Nanobody design against a DUF5071 domain-containing protein

The target is a DUF5071 domain-containing protein from Paenibacillus.

Target sequence: MNLRGYLPKDKMDLEGVAHLKTLSSNELIPLIPDLIEWLQDINWPVASELSKLLMPMEDELIPHIKEIVNSNDSQWKYCILSNLVRNFTTRNKVRLKDELMRLSNNPNNEDIKEEIDNLAKEILNSMD

Starting nanobody, numbered sequentially along the chain: EVQLVESGGGLVQAGGSLRLSCVASGITSLSEYMAWYRQPPGNERDWVATIRGDRTYYADSVKGRFTVSRDNAKNTLYLQMNSLEPEDTATYYCWDVDYRIWGQGTLVTVSS

The two are predicted to dock like this:
């Protein structure tokens, strides 16, 4: 089975996520762009389990997170910040400092509705 | 049998450039998902870049300096490395996600 065959079939596919846990980090890293699309809605059952799966790969997540937080998808930003970035080491939170400051200081209307500015402030305050 | 062969490594001065090639054989076209990794001396392999169809992704340490690309007619993946630093010294490997195979690696040494 090629590696793409391990991707979740739908938002309810927790058994698929369990199969992903058998893969090595080197096998998971190229799949990150596909995996993190399942974090578009924090209420999807797979979102929590995939977040746990991805947490050990903080360094490799950073470039993808930067792309997402610069997008217009505020629900995706919320899930990424809440389930991943909030739990990062301080070292890796600092790598996102410019993005977090922008979200805190210059949120768009949709970001405000989704409380992205407040969450970004919370994460910035935790870096002390 | 699918095989990947990297080439283009060598000794280069800091600030210099190199282009690495990864030639795939045993297939009619490159896999849609390909990646570059590097292994610094005495360390584990680190992810460098991924190409996923038309999309590319880079580790923070190389973003803006390295560019991954492909030439499907030649079944070849490239890594253009600019503004090289001594910290870029490593053996560079290509990785085919679909076939789950590594190349043999090509050594890049960046002198200060």
């Amino acid at each position: 089975m090629n590696l793409r065959g391990y991707l979740p079939k739908d938002k309810m596919d927790l058994e698929g996520v369990a199969h992903l846990k058998t893969l090595s980090s080197n096998e998971l890293i190229p799949l990150i762009p596909d995996l993190i699309e399942w974090l578009q809605d924090i209420n999807w059952p797979v979102a929590s389990e995939l977040s746990k799966l991805l947490m050990p790969m903080e360094d490799e997540l950073i470039p993808h997170i930067k792309e997402i937080v610069n997008s217009n998808d505020s629900q995706w930003k919320y899930c990424i910040l809440s389930n991943l970035v909030r739990n990062f080491t301080t070292r890796n939170k600092v790598r996102l400092k410019d993005e977090l400051m922008r979200l805190s200081n210059n949120p768009n209307n949709e970001d405000i509705k989704e409380e992205i500015d407040n969450l970004a402030k919370e994460i910035l305050n935790s870096m002390d | 049998e699918v095989q990947l062969v990297e080439s283009g490594g060598g000794l280069v001065q800091a600030g210099g450039s190199l282009r690495l090639s990864c030639v795939a054989s045993g297939i009619t076209s490159l896999s849609e998902y390909m990646a570059w990794y590097r292994q610094p001396p005495g360390n584990e392999r680190d992810w460098v870049a991924t190409i996923r169809g038309d999309r590319t992704y880079y580790a923070d340490s190389v973003k803006g300096r390295f560019t991954v690309s492909r030439d499907n007619a030649k079944n070849t993946l490239y890594l253009q490395m600019n503004s090289l630093e001594p910290e870029d010294t490593a053996t560079y490997y290509c990785w085919d996600v679909d076939y789950r195979i590594w190349g043999q690696g090509t050594l890049v040494t960046v002198s200060s």

All structures and binding outcomes here are computed predictions, not measurements.

Step 1 makes two mutations in the binder's CDR1, T28S and Y33T. T28 has no stable contact with the target, while Y33 rests against target R4, L31 and D34 and hydrogen-bonds to D34. This binder is predicted to underperform the parent sequence (the best design so far, here the starting one) and is dropped. S28 stays out of contact and T33 meets target P30 instead. Elsewhere, binder Y57 and W95 gain contacts, while D60 and W102 lose some. Threonine is probably too small to replace the ring, though Y33T is not tested alone.

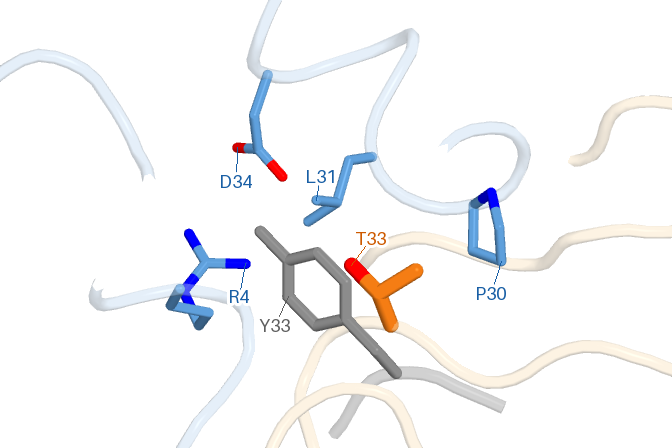
Y33T is shown with target R4, P30, L31 and D34, with the old side chain in gray, the new one in orange and target residues in blue. In every panel, a dashed line is a polar contact in that particular model; the description keeps to bonds found in a majority of the models.

Step 2 combines E32D in CDR1 with R52E in CDR2. Binder E32 forms a salt bridge with target R4, and R52 lies against target P33 while pairing with D34 and E37. The modelled interaction suffers badly. No reliable bound structure emerges, so the new contacts are unknown. A likely cause is repulsion between the new glutamate and the two target acids.

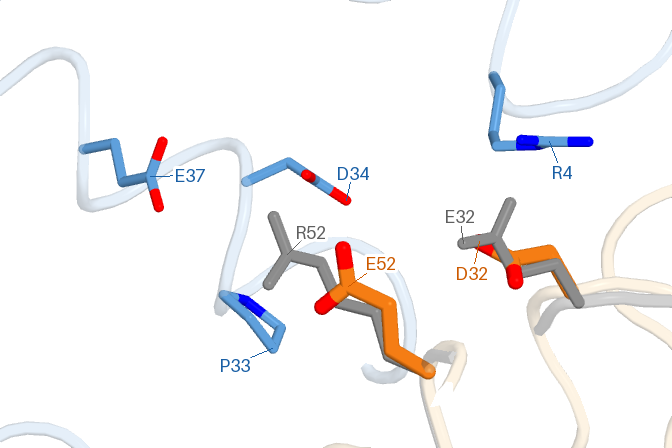
R52E and E32D are laid onto the earlier design's pose, with target R4, P33, D34 and E37.

Step 3 is Y58V, at a CDR2 tyrosine that only grazes target P63. Should the binder carry it, affinity is expected to hold roughly steady, and the parent sequence is retained. Valine grazes P63 too, which suggests that the ring adds little at this edge of the interface.

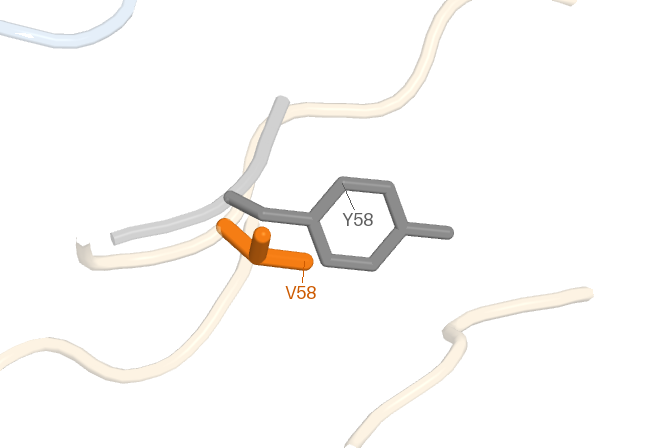
Y58V is shown with no target residue close enough to draw.

Step 4 pairs Y57M in CDR2 with R100K in CDR3. Binder Y57 sits against target P33 and H64, and R100 lies along target L3 and forms a salt bridge with E27. The variant is predicted to bind far worse, and it cannot be placed on the target with confidence. Methionine lacks the flat ring, and lysine keeps the charge without arginine's reach or broad guanidinium group. Either change could be responsible.

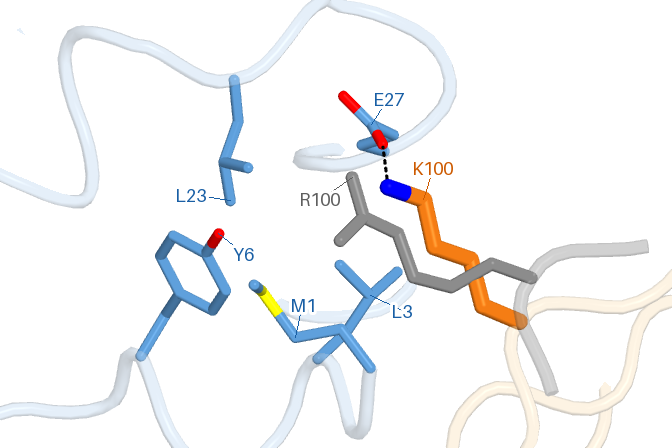
R100K is shown with target M1, L3, Y6, L23 and E27.

Step 5 makes R100L alone, replacing the same arginine that contacts target L3 and E27. Relative to the parent sequence, it greatly weakens the computed association and leaves the binding mode uncertain. Leucine could offer L3 a nonpolar surface but cannot pair with E27, so arginine's combination of length and charge seems to matter.

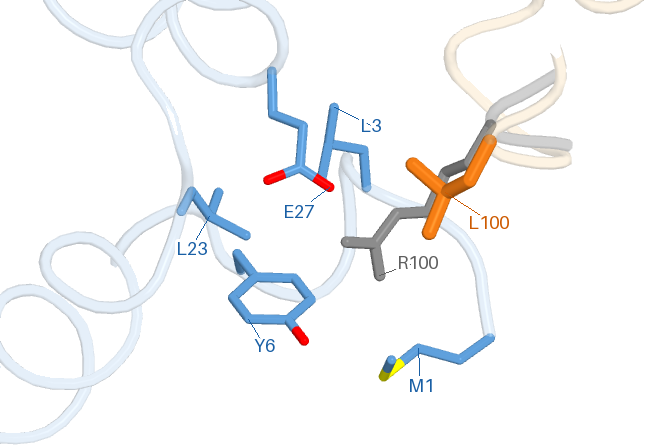
R100L is shown among target M1, L3, Y6, L23 and E27.

Step 6 is R52D, at the CDR2 arginine that touches target P33 and pairs with D34 and E37. The resulting binder falls far short of the parent sequence in predicted binding, with no dependable structure from which to read contacts. Here the charge reversal is isolated, supporting the inference that an acid at position 52 is repelled by target D34 and E37.

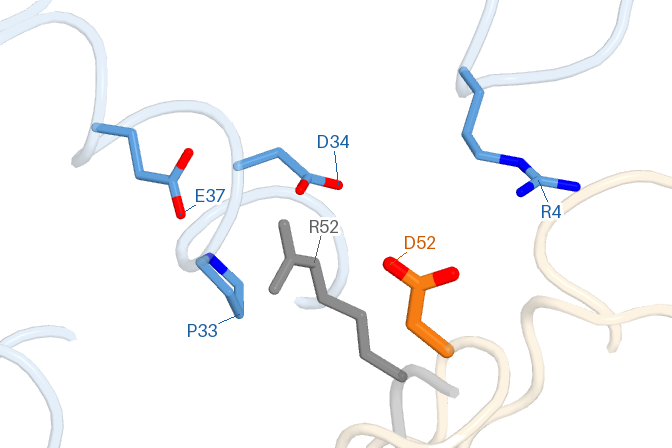
R52D is shown with target R4, P33, D34 and E37.

Step 7, V97A, trims a CDR3 side chain that nestles against target L3 and P30. The predicted interaction is essentially unaffected, and the mutation is not kept. A97 makes a backbone-to-backbone hydrogen bond with target L3, while binder W95 and D98 settle against target E27 and N2, respectively. These gains may offset the lost valine packing.

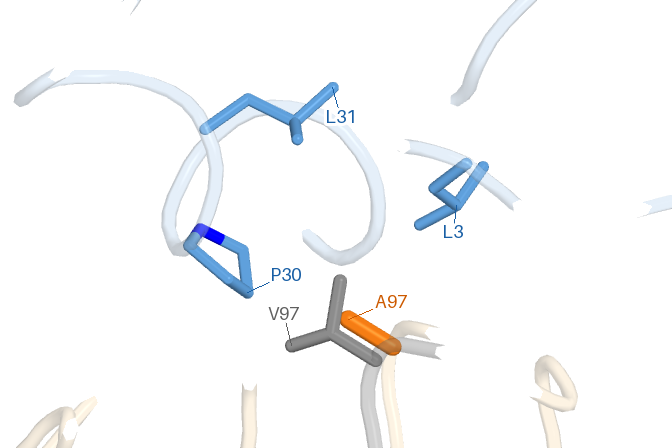
V97A is shown with target L3, P30 and L31.

Step 8 changes CDR2 with R52P and Y57R. Both original residues touch target P33, with R52 also reaching target D34 and E37, and Y57 reaching H64. With these mutations, affinity is expected to fall sharply, and no clear bound arrangement is found. Proline may distort the backbone, and arginine may be a poor substitute for the ring, but the effects cannot be separated.

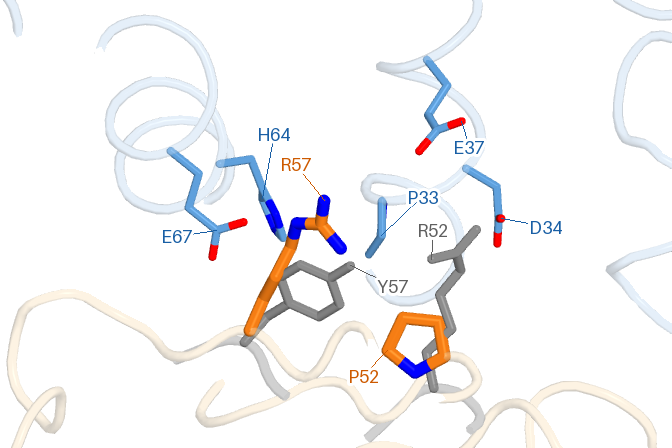
Y57R and R52P are shown with target P33, D34, E37, H64 and E67.

Step 9 changes CDR3 with W95K and R100Y. Binder W95 lightly brushes target L3, N26, E27 and P30, and R100 engages L3 and E27. The variant binds much worse in the prediction, and its position on the target is unresolved. Tyrosine cannot form the salt bridge to E27, consistent with R100L, although replacing a large aromatic residue with lysine may carry its own cost.

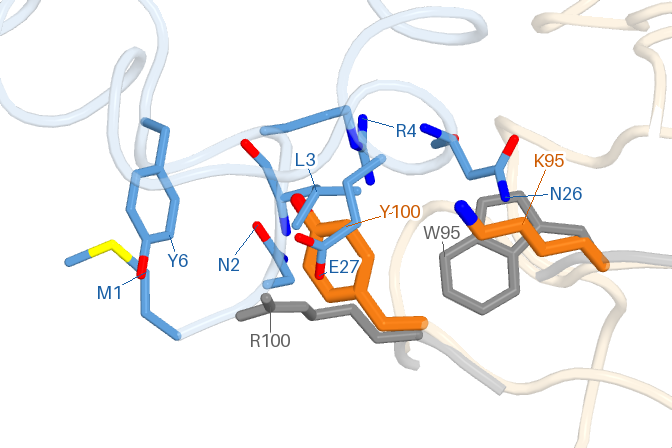
R100Y and W95K are laid onto the earlier design's pose, with target residues including L3, N26 and E27.

Step 10 mutates adjacent CDR2 tyrosines with Y57G and Y58R. The first covers target P33 and H64, and the second skims P63. The modelled association is much weaker than that of the parent sequence, and no contacts can be assigned. Since position 58 tolerates valine, removal of the ring at 57 is the likelier cause, but the added arginine could also contribute.

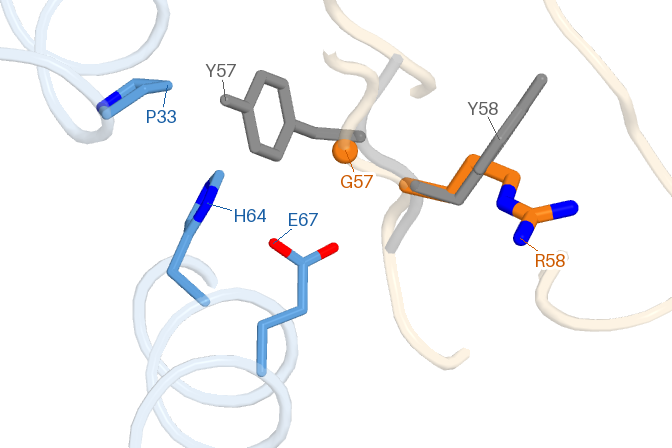
Y57G and Y58R are shown with target P33, H64 and E67.

Step 11 brings in Y57L and A59M, replacing the ring against target P33 and H64 and a CDR2 alanine in marginal contact with P63. This binder is predicted to underperform the parent sequence by a wide margin, and it has no trustworthy pose. Hydrophobicity alone may be insufficient at 57, or methionine may be too bulky at 59.

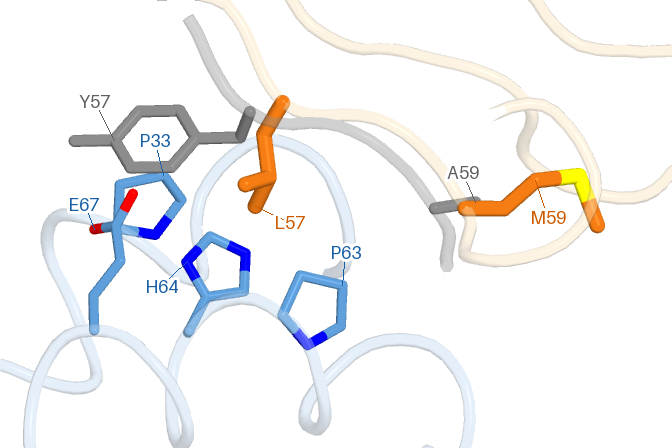
Y57L and A59M are shown with target P33, P63, H64 and E67.

Step 12 combines Y33W and Y57F. Binder Y33 contacts target R4, L31 and D34, with a hydrogen bond to D34, and Y57 contacts target P33 and H64. The predicted interaction benefits, and the variant becomes the parent sequence. W33 gives up the hydrogen bond and spreads over target R4, P30 and L31, while F57 keeps the tyrosine's packing. Binder R100 gains a hydrogen bond to the backbone of target M1. Binder T50 and R52 lose their packing against target P30 and P33, and R52 now lies near the like-charged target R4. The broader ring at 33 plausibly drives the gain, but neither mutation is tested alone.

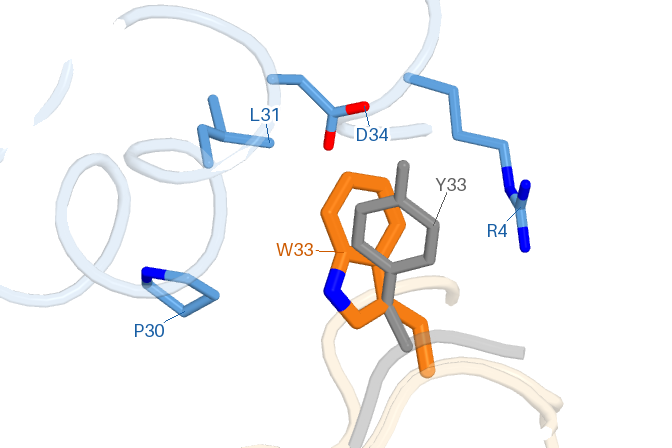
Y33W is shown with target R4, P30, L31 and D34.

Step 13 is D54G, at a CDR2 aspartate with no lasting target contact. If the binder carries it, computed affinity stays about level, so the parent sequence is unchanged. Glycine makes no lasting contact either, which probably explains the lack of effect.

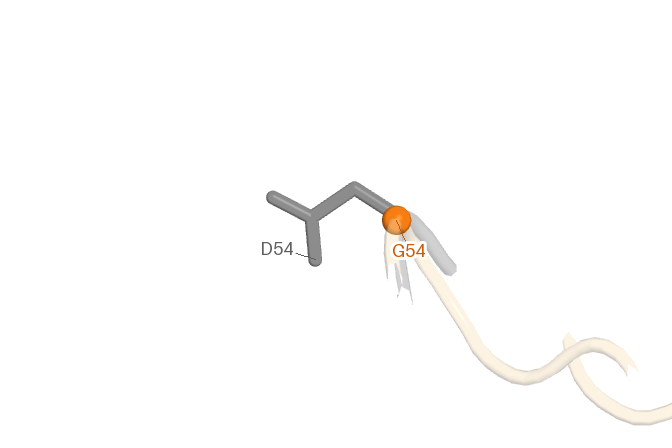
D54G is shown with no target residue near enough to include.

Step 14 is R52N. In the parent sequence, R52 pairs with target D34 and sits close to target R4. The variant is predicted to bind better and is carried forward. N52 makes only glancing contact with R4 and D34, binder R55 picks up a salt bridge to D34, and binder T50 returns to target P30. A neutral side chain likely relieves repulsion from R4 without bringing a negative charge to D34 and E37, as R52D and R52E do.

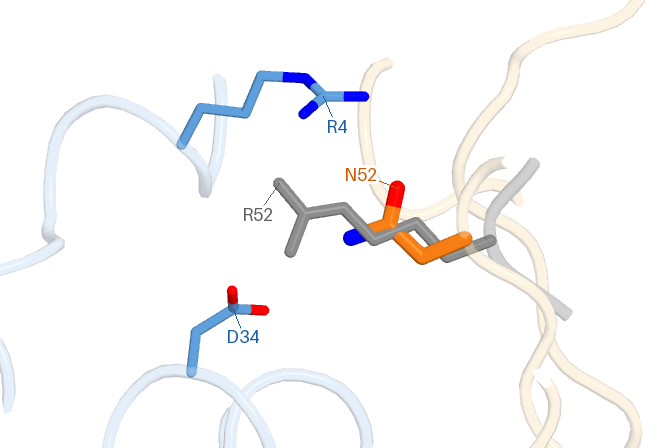
R52N is shown with target R4 and D34.

Step 15 pairs R55K with F57I in CDR2. Binder R55 now forms salt bridges with target D34 and E37, and F57 rests on target P33 and H64. Relative to the parent sequence, the pair greatly weakens the predicted association and is discarded. K55 holds no stable contact, I57 shifts to target P63 and H64, and binder T50 loses target P30. Both the missing salt bridges and the loss of packing at P33 may contribute.

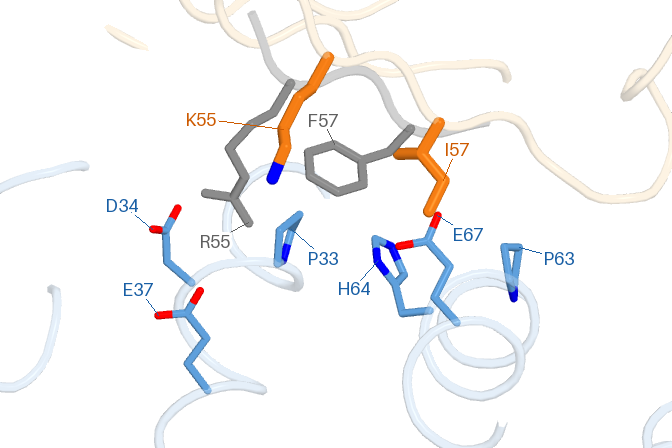
F57I and R55K are shown with target P33, D34, E37, P63, H64 and E67.

Step 16 combines E32D and D54G. Binder E32 now only brushes target R4, and D54 remains without a steady partner. This binder is predicted to outperform the parent sequence and replaces it. D32 still only brushes R4 and G54 gains no partner, so the contacts do not explain the improvement. D54G alone is neutral in step 13, which hints at a role for E32D, but that comparison predates R52N.

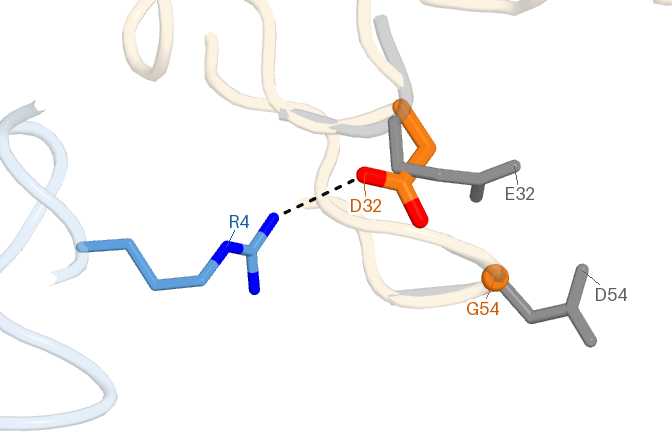
E32D and D54G are shown with target R4.

Step 17 makes W33N and F57Y. Binder W33 now lies across target R4, L7 and L31, and F57 against target P33 and H64. The modelled interaction suffers heavily, and the parent sequence stands. N33 touches target P30 and hydrogen-bonds to its backbone, while Y57 keeps the ring's packing and adds a hydrogen bond to target E67. Binder R55 trades target E37 for E67 and V97 gains target L31, but binder D60 and W102 lose target K66 and N26, respectively. Because tyrosine preserves the packing at 57, loss of the large ring at 33 is the likelier cause, echoing Y33T.

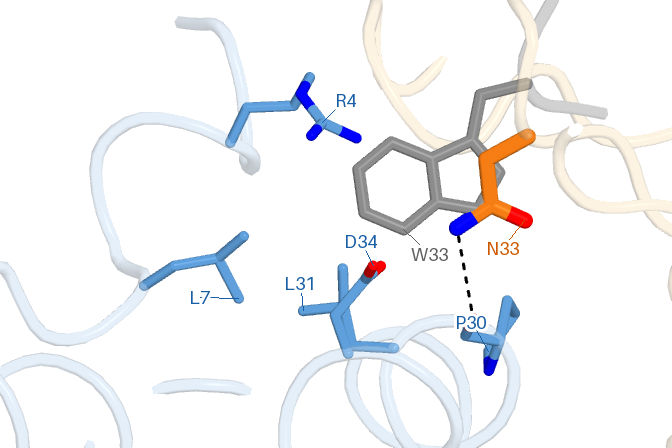
W33N is shown with target R4, L7, P30, L31 and D34.

The best design overall comes from step 16. It carries E32D, Y33W, R52N, D54G and Y57F and is predicted to bind far better than the starting nanobody, with a confidently modelled interface.

Final sequence: EVQLVESGGGLVQAGGSLRLSCVASGITSLSDWMAWYRQPPGNERDWVATINGGRTFYADSVKGRFTVSRDNAKNTLYLQMNSLEPEDTATYYCWDVDYRIWGQGTLVTVSS

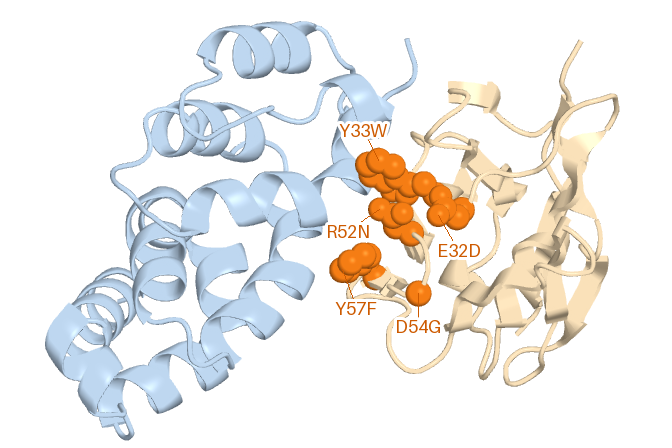
The final complex is shown with the target in pale blue, the binder in pale orange and the side chains that differ from the start as orange spheres.

Against this target, the predictions favor a binder with aromatic rings at positions 33 and 57: tryptophan over target R4, L7 and L31, and phenylalanine against target P33 and H64. They also favor arginine at 100, reaching target M1, L3 and E27, and at 55, pairing with target D34 and E37. Position 52 lies between opposite target charges and does best with neutral asparagine. The evidence at 52 and 100 includes single mutations, whereas that at 33, 55 and 57 comes only from pairs.

Other binder residues complete the modelled interface without having been varied. Y37 and W102 meet target N26, W47 covers target I29 and E60, T50 touches target P30, D60 pairs with target K66 and R95, and D98 pairs with target R4. Binder positions 54, 58 and 97 tolerate smaller side chains, and D32 with G54 is favored for reasons that remain unclear. The predictions argue against an acid at 52, small polar residues at 33, nonaromatic residues at 57, and replacing arginine at 55 or 100, where even lysine appears only in variants computed to bind much worse.